Side-chain changes in a nanobody against limonene-1,2-epoxide hydrolase

The starting design is a 112-residue nanobody modelled against limonene-1,2-epoxide hydrolase from Actinomycetota. All structures and binding effects reported here are computed, and none is measured.

Target: MVKPVEIVENFFEVLSSRNLEQILLFFDERSVWQNVPHPPAIGVKGISEMFHTIVHRSSRIQWDIKTASYGVDRAWLERIDRFWIDGVEYAVECNGVFDFDIDNSIIISVRDYVDLGEWRERLTEANL

Starting design: EVQLVESGGGLVQAGGSLRLSCVASGITYGLLFVAWYRQPPGNERDWVATILGKSTDYADSVKGRFTVSRDNAKNTLYLQMNSLEPEDTATYYCWDFIDFIWGQGTLVTVSS

A model of the two together, with the target as the first chain:
């Protein structure tokens, strides 16, 4: 029987592979990914558009979990989402709530919370 | 609230040029991670070009013909389109990767 922790770990491993087709297997037409408070990416198409640039432009992706808590069909993940573009590491600290359809191993909802002020400062310091 | 507004679209003959603009309002951190997409009539939206900081990248279909640039003082992203072909006919959208915000689009029609 698949548990939330197994879905999370498999998803993060697939993200590290930078294979967009395999990443999208974790989602279906119900799925929503929201970087709060911004409008959500909806469905496989919306989520594909969201991941396209990071997957296409990154030489490496590594999303590190700092702390986690798991419910029956939900996960709370404090993490550092690292990606490297043109030799520069971008690291985004965030906390997210993941909801699952466990029976189908689908991520049906993600809400991510990020300190946008800190993120903008890191981008500025990278001389962008 | 962040808003992106595209402009500069229109009717142009094959071989011609257009410059599109995307002006951002409500942004306090600049246009740092931005992209151009396009949606041909009756088709899905396709990636065209991305700026991430000083780095740029282009879809194979537009390399050498399109150039993306940015003016941070004006919060404006540009797409210079040269050697236009009928296949470039589409509604062009700018997209902000940080805020997940799309513009309203600007129509480019390239006649043969």

Numbering runs sequentially along each chain, without an antibody scheme. The binder sits on a largely helical surface. Its CDR1 loop rests against target residues including Arg120 and Leu123, CDR2 meets target His56, Arg57, Ile85 and Asp86, and CDR3 reaches target Asn35, His38, Met50 and Ile54. The framework also takes part: binder Arg45 forms a salt bridge with target Glu49, and binder Trp47 lies against target His52 and His56.

Each candidate carries changes to the binder and is compared with the incumbent, the best design up to that point.

Candidate 1. Y29G+D57Q changes Tyr29 in CDR1, which rests on target Arg120, and Asp57 in CDR2, which hydrogen-bonds to target His56 and pairs with target Arg57. Following these changes, the binder is predicted to bind much less tightly, and the starting design stays. No reliable pose emerges. Losing the aromatic ring, the negative charge or both could be responsible.

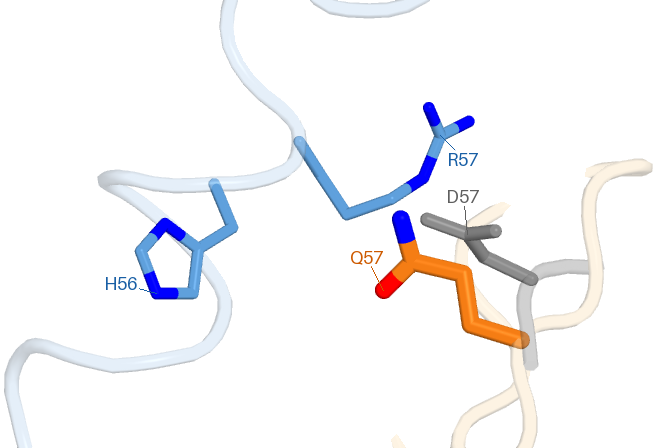
D57Q beside target His56 and Arg57, with the old side chain gray, the new one orange and target residues blue. Dashes in these pictures mark polar contacts in a single prediction; the discussion ignores those that don't recur across predictions.

Candidate 2. S55R+D57Y replaces Ser55 in CDR2, hydrogen-bonded to target Asp86, and again Asp57. The bottom line is far poorer predicted binding, so neither change is kept. The binder has no dependable placement. Bulkier side chains may crowd the loop, and trading an acid for a base could repel target Arg57.

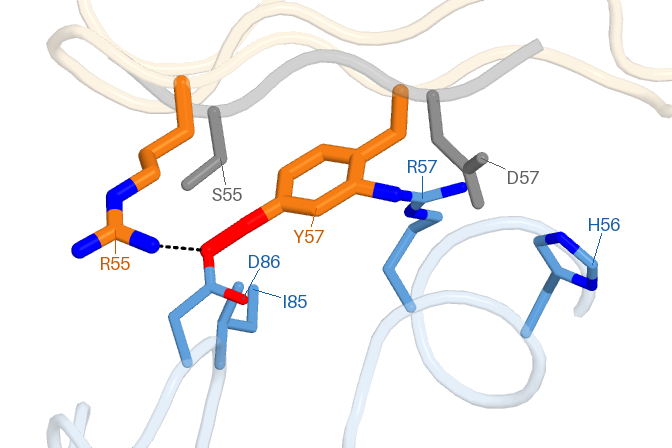
S55R and D57Y with target His56, Arg57, Ile85 and Asp86.

Candidate 3. D99L alters the CDR3 aspartate that touches and hydrogen-bonds to target His38. With leucine here, the model suggests, the binder may well bind less avidly, and Asp99 stays. The pose becomes uncertain. Leucine has neither charge nor side-chain hydrogen bonding, which probably suits this polar spot poorly.

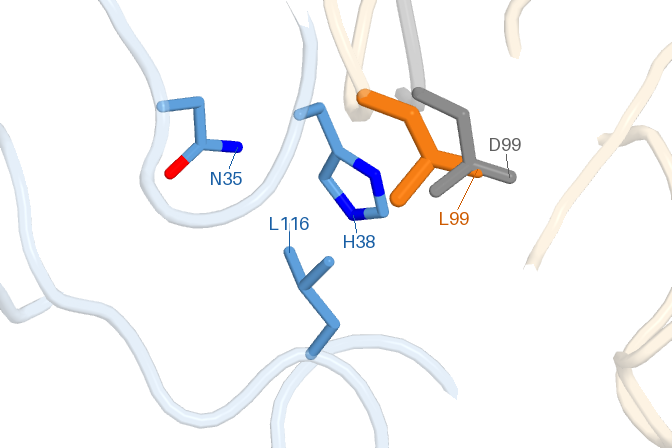
D99L with target Asn35, His38 and Leu116.

Candidate 4. I98T+F100Q makes CDR3 more polar, replacing Ile98, against target Leu123, and Phe100, against target Asn35 and Met50. Per the model, the pair probably boosts affinity, and it becomes the incumbent. Thr98 keeps Leu123 and adds a backbone hydrogen bond to target Trp119, which binder Phe97 now also touches. Gln100 keeps Asn35 but leaves Met50, and binder Asp57 loses its salt bridge. The loop may seat better, though neither change can be credited separately.

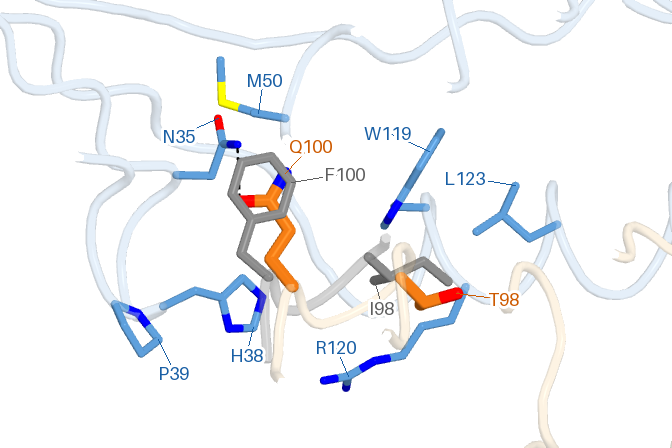
I98T and F100Q with target Asn35, His38, Met50, Trp119 and Leu123.

Candidate 5. T28P+T98L changes Thr28 in CDR1, which has no stable target contact, and Thr98, which meets target Trp119 and Leu123. Put simply, the binder is expected to stick less tightly, and the pair is dropped. Leu98 lies against target Trp119, Arg120 and Leu123, but its backbone bond switches to target His38, and binder Phe33 leaves Leu123. The larger side chain may displace the loops, although proline could also contribute.

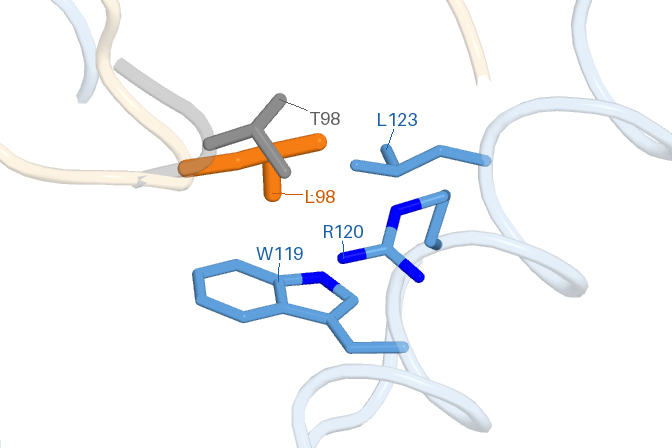
T98L with target Trp119, Arg120 and Leu123.

Candidate 6. L31S+D99E changes Leu31 in CDR1, which makes no lasting target contact, and Asp99, which in the incumbent meets target His38 and forms a salt bridge with target Arg120. The computed annotation is worse binding, and the incumbent stands. Glu99 retains both partners, while binder Leu32 loses target Leu123. Leu31 may help shape CDR1, but its effect is not isolated.

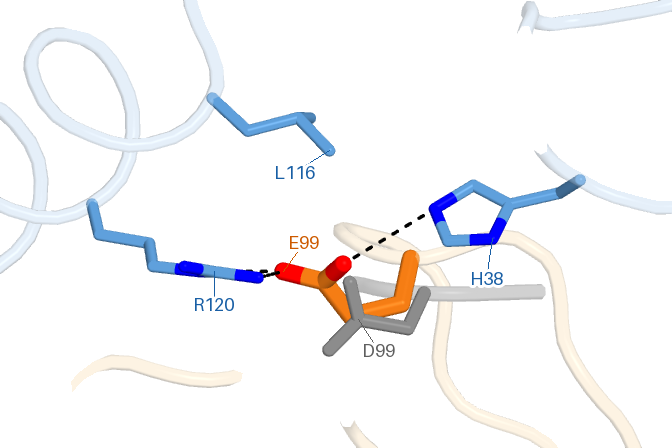
D99E with target His38, Leu116 and Arg120.

Candidate 7. F33L replaces the CDR1 ring lying against target Ile85, Tyr90 and Leu123. Following F33L, the binder is predicted to bind less tightly, so Phe33 stays. Leu33 gives up those partners for target Thr53. In this setting, branched leucine seems a poor substitute for a flat ring.

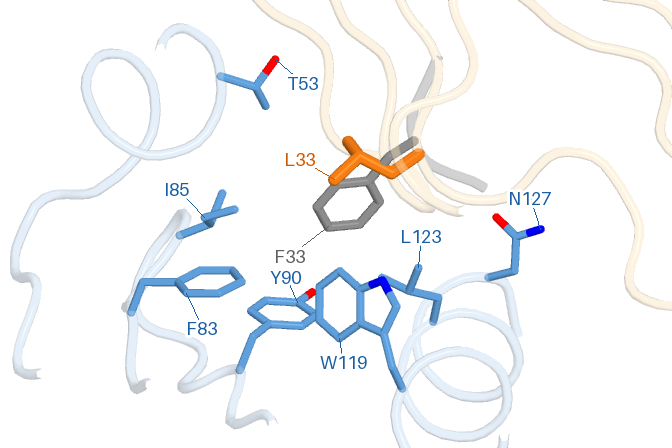
F33L with target Thr53, Ile85, Tyr90 and Leu123.

Candidate 8. T28P is tested alone, at a position with no persistent target contact. The bottom line is that predicted binding is essentially unaffected, and the change is not kept. Pro28 also stays clear of the target, though small contacts appear elsewhere, including a hydrogen bond from binder Tyr37 to target His52. This points to T98L as the likelier liability in candidate 5.

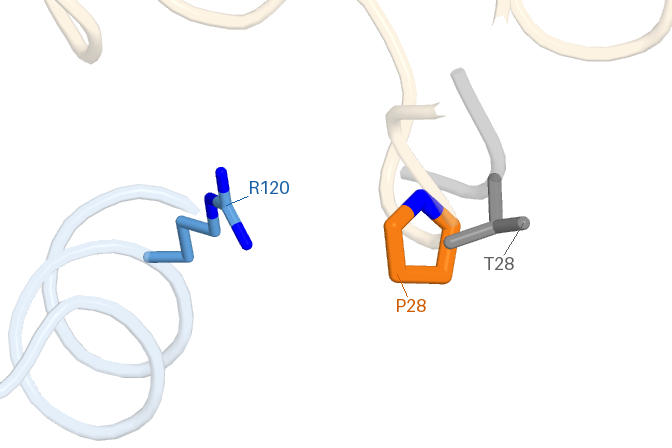
T28P with target Arg120.

Candidate 9. T98S+Q100Y changes Thr98, at target Trp119 and Leu123, and Gln100, at target Asn35. With this pair, the modelled binder may well bind less avidly, and the incumbent holds. Ser98 only grazes the target. Tyr100 adds target His38 and Met50, but binder Phe97 shifts from target Ile54 and Trp119 to Thr53. Threonine's methyl group may be missed, or the new ring may reposition CDR3.

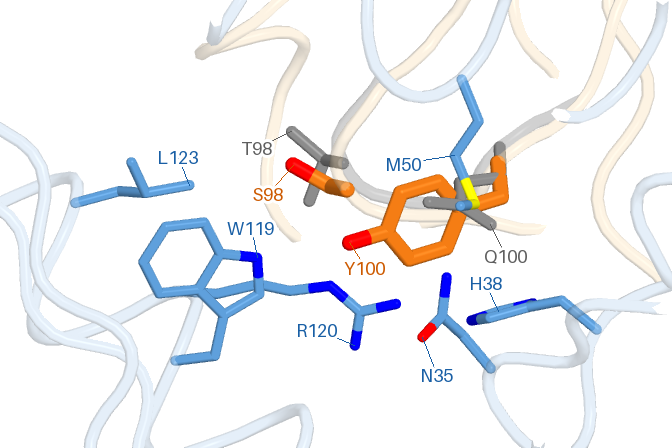
T98S and Q100Y with target Asn35, His38, Met50, Trp119 and Leu123.

Candidate 10. V34P+D99E changes Val34, at the end of CDR1 and without stable target contact, and Asp99, at target His38 and Arg120. Per the model, the pair probably boosts affinity greatly, and it becomes the incumbent. Glu99 keeps both partners, and Pro34 makes no lasting contact. Binder Tyr29 gains a hydrogen bond to target Arg120 and binder Phe33 reaches target Thr53 and Arg57, while binder Thr98 loses its bond to target Trp119. Because D99E also appeared in candidate 6, a proline-constrained CDR1 is a plausible explanation, but neither change is tested alone.

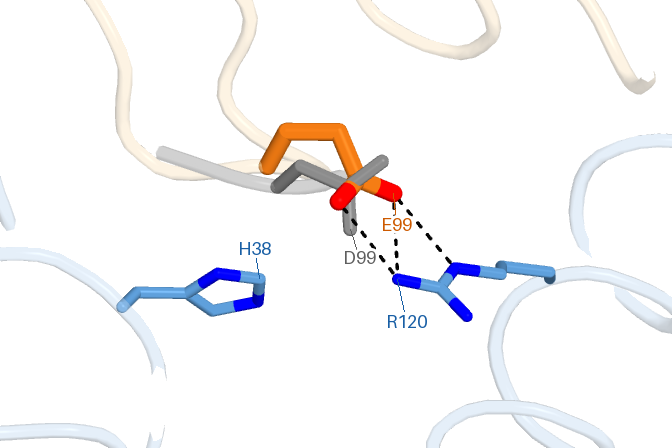
D99E with target His38 and Arg120.

Candidate 11. L32M+F33R changes neighbors in CDR1. Leu32 lies against target Arg120, Leu123 and Thr124, with a backbone hydrogen bond to Asn127, and Phe33 touches target Thr53, Arg57, Ile85 and Leu123. Put simply, the binder is expected to stick far less tightly, and both changes are dropped. The model finds no convincing pose. Arginine may be repelled by target Arg57, and methionine may fit less snugly than leucine.

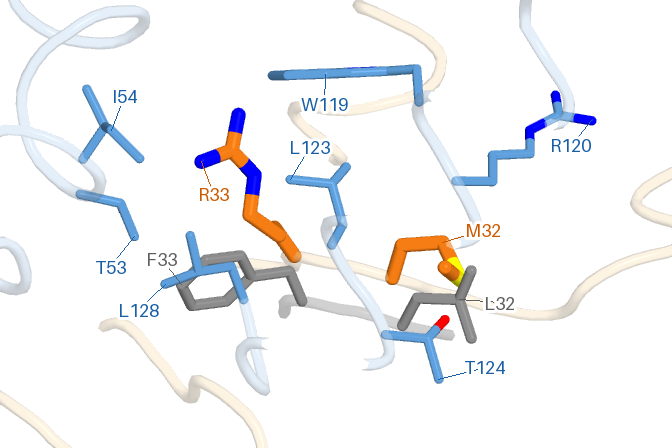
L32M and F33R with target Thr53, Arg120, Leu123 and Thr124.

Candidate 12. F33A removes the ring that touches target Thr53, Arg57, Ile85 and Leu123. The computed annotation is better binding, and this becomes the incumbent. Ala33 has no stable contact, but binder Leu52 now lies against target Arg57 and Ile85 and bonds to Arg57 through its backbone. Some contacts disappear, including binder Ser55 with target Asp86. Alanine may make room for CDR2 in a way leucine did not, although F33L was tested before Pro34 and Glu99 were present.

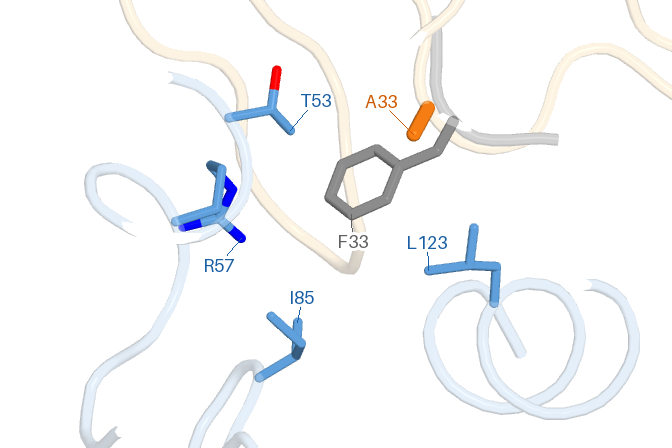
F33A with target Thr53, Arg57, Ile85 and Leu123.

Candidate 13. L32N places an amide where leucine meets target Arg120, Leu123, Thr124 and Asn127. Following L32N, the binder is predicted to bind much less tightly, so Leu32 stays. Asn32 touches only target Leu123 and Leu128, and binder Trp47, Thr50 and Leu52 lose contacts around target His56 and Arg57. A nonpolar anchor here appears to position the wider interface.

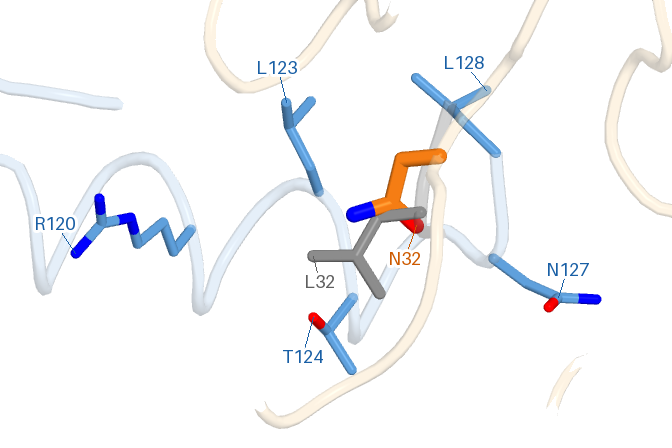
L32N with target Arg120, Leu123, Thr124, Asn127 and Leu128.

Candidate 14. D57E+I101A lengthens Asp57, which touches target His56 and again pairs with target Arg57, and trims Ile101 in CDR3, which touches target Pro39. The bottom line is roughly unchanged predicted binding, and the incumbent remains. Glu57 keeps His56 without the salt bridge, and Ala101 loses Pro39. Neither lost contact seems essential, unless the two effects offset each other.

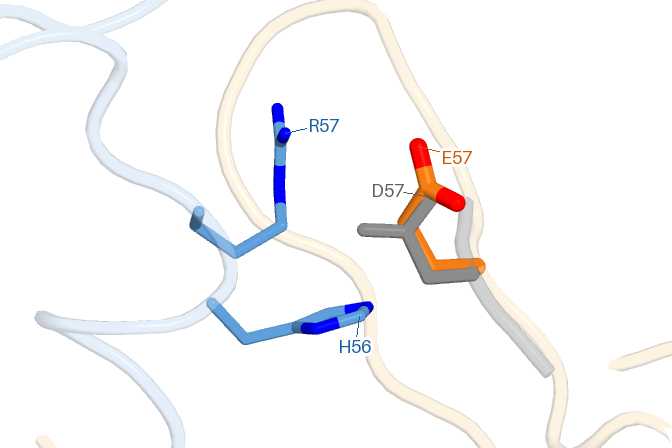
D57E with target His56 and Arg57.

Candidate 15. T50N+L52I changes CDR2 at Thr50, against target Arg57, and Leu52, against target Arg57, Ile85 and Leu123. With this pair, the modelled binder may well bind far less avidly, and it is not kept. Asn50 merely brushes target His52 and His56. Ile52 retains Arg57 without the backbone bond, and binder Lys54 loses target Asp86. Isoleucine branches nearer the backbone and may fit poorly, though T50N could share the cost.

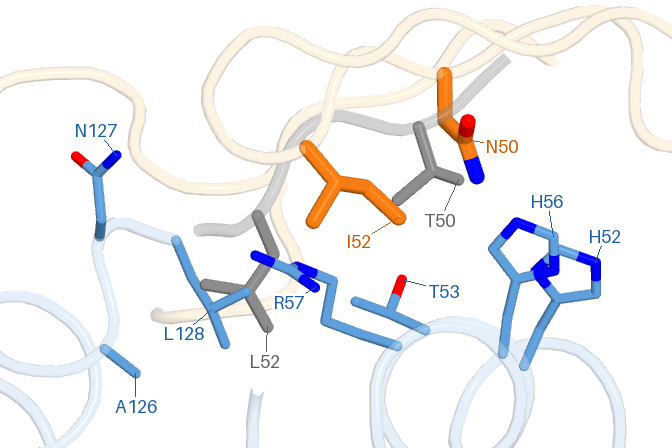
T50N and L52I with target His52, Thr53, His56 and Arg57.

Candidate 16. L52Q+D57S replaces Leu52, at target Arg57, Ile85 and Leu123, and Asp57, at target His56 and Arg57. Per the model, the pair probably lowers affinity sharply, and the incumbent stands. No trustworthy pose results. Removing both a hydrophobic contact and a complementary charge plausibly leaves CDR2 unanchored.

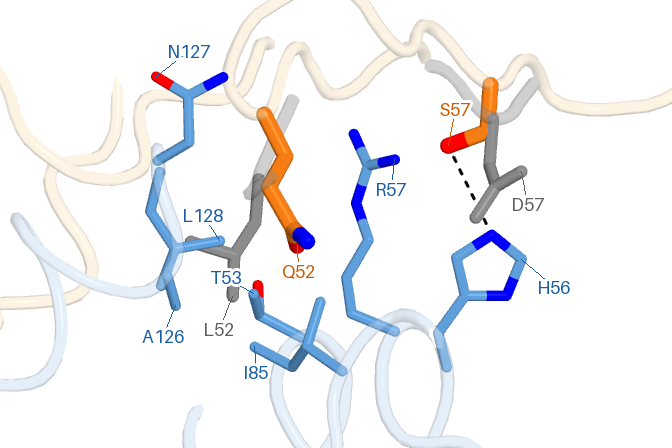
L52Q and D57S with target His56, Arg57 and Ile85.

Candidate 17. L52V+F97I shortens the same Leu52 and replaces Phe97 in CDR3, which lies against target Thr53, Ile54 and Trp119. Put simply, the binder is expected to stick much less tightly, and both changes are dropped. Val52 keeps target Arg57 and Ile85 but loses Leu123 and the backbone bond, while Ile97 keeps only Ile54. Binder Leu32 and Gly53 lose their bonds to target Asn127. Either smaller side chain may leave the interface underfilled.

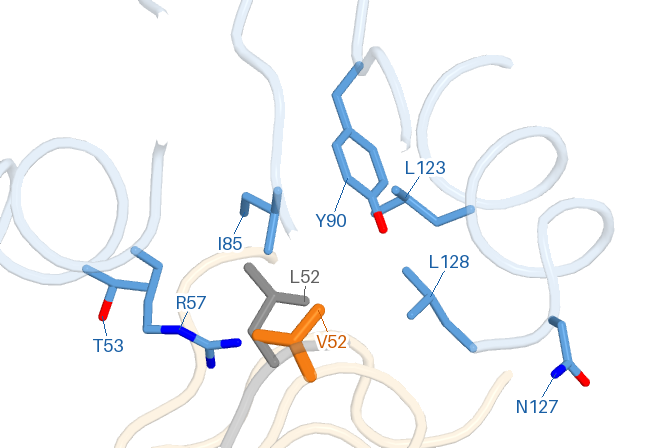
L52V with target Arg57, Ile85, Leu123 and Asn127.

Candidate 18. L32R puts a positive charge where leucine rests on target Arg120, Leu123 and Thr124. The computed annotation is far worse binding, and Leu32 is retained. The binder's placement becomes unreliable. As with asparagine, a polar group probably suits the Leu123 surface poorly, and repulsion from Arg120 may add to the cost.

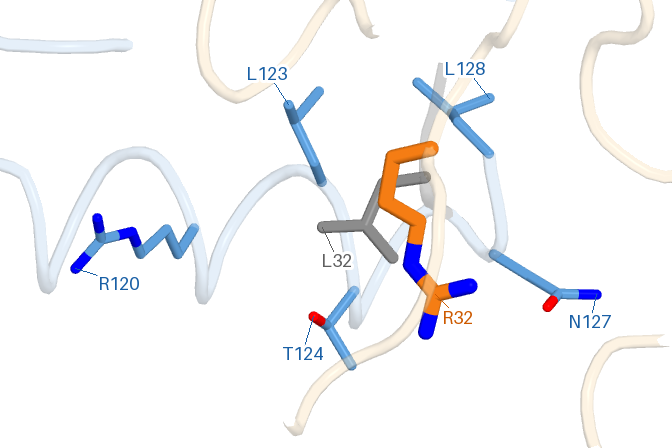
L32R with target Arg120, Leu123, Thr124 and Asn127.

Candidate 19. T98I+Q100F restores the starting residues in place of Thr98, at target Trp119 and Leu123, and Gln100, now at target His38. Following this reversal, the binder is predicted to bind much less tightly, and the incumbent holds. Ile98 touches Trp119 and Leu123, and Phe100 spreads over target His38, Pro39, Ala41 and Met50. However, binder Phe97 loses target Thr53, and binder Glu99 loses its backbone bond to His38. In agreement with candidate 4, the polar pair seems to seat CDR3 better.

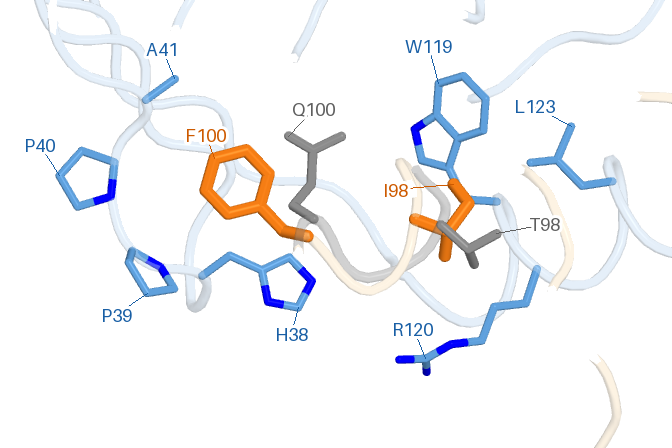
T98I and Q100F with target His38, Pro39, Ala41, Trp119 and Leu123.

The best design is candidate 12, carrying F33A+V34P+I98T+D99E+F100Q. It is predicted to bind far better than the starting design, and its interface is modelled with confidence.

Final design: EVQLVESGGGLVQAGGSLRLSCVASGITYGLLAPAWYRQPPGNERDWVATILGKSTDYADSVKGRFTVSRDNAKNTLYLQMNSLEPEDTATYYCWDFTEQIWGQGTLVTVSS

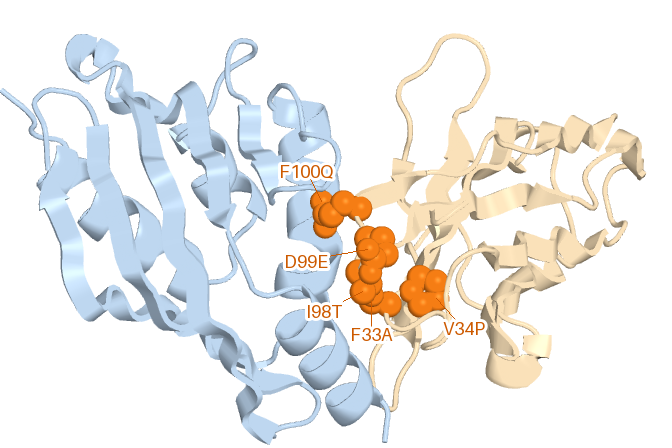
The final complex, with the target pale blue, the binder pale orange and the side chains that differ from the start as orange spheres.

The predictions favor a binder with hydrophobic anchors and polar partners around them. Binder Leu32 covers target Arg120, Leu123 and Thr124, and it has the clearest support from single changes. Binder Leu52 spans target Arg57, Ile85 and Leu123, and binder Phe97 covers target Thr53, Ile54 and Trp119, though both were changed only in pairs. Alongside Pro34, a small residue at binder position 33 is favored, apparently because it leaves room for Leu52.

In CDR3, the predictions favor an acid at 99, facing target His38 and Arg120, flanked by threonine at 98 and glutamine at 100. An acid also appears to suit binder position 57, near target His56 and Arg57, although its salt bridge seems dispensable. The untested framework residues Arg45 and Trp47 keep their contacts with target Glu49 and with target His52 and His56, respectively.

The predictions argue against polar or charged residues at 32, leucine at 99, and combinations that replace Leu52, remove the acid at 57 or put aromatic bulk at 100. Extra contacts by one side chain are a poor guide on this target, because they often come at the expense of its neighbors.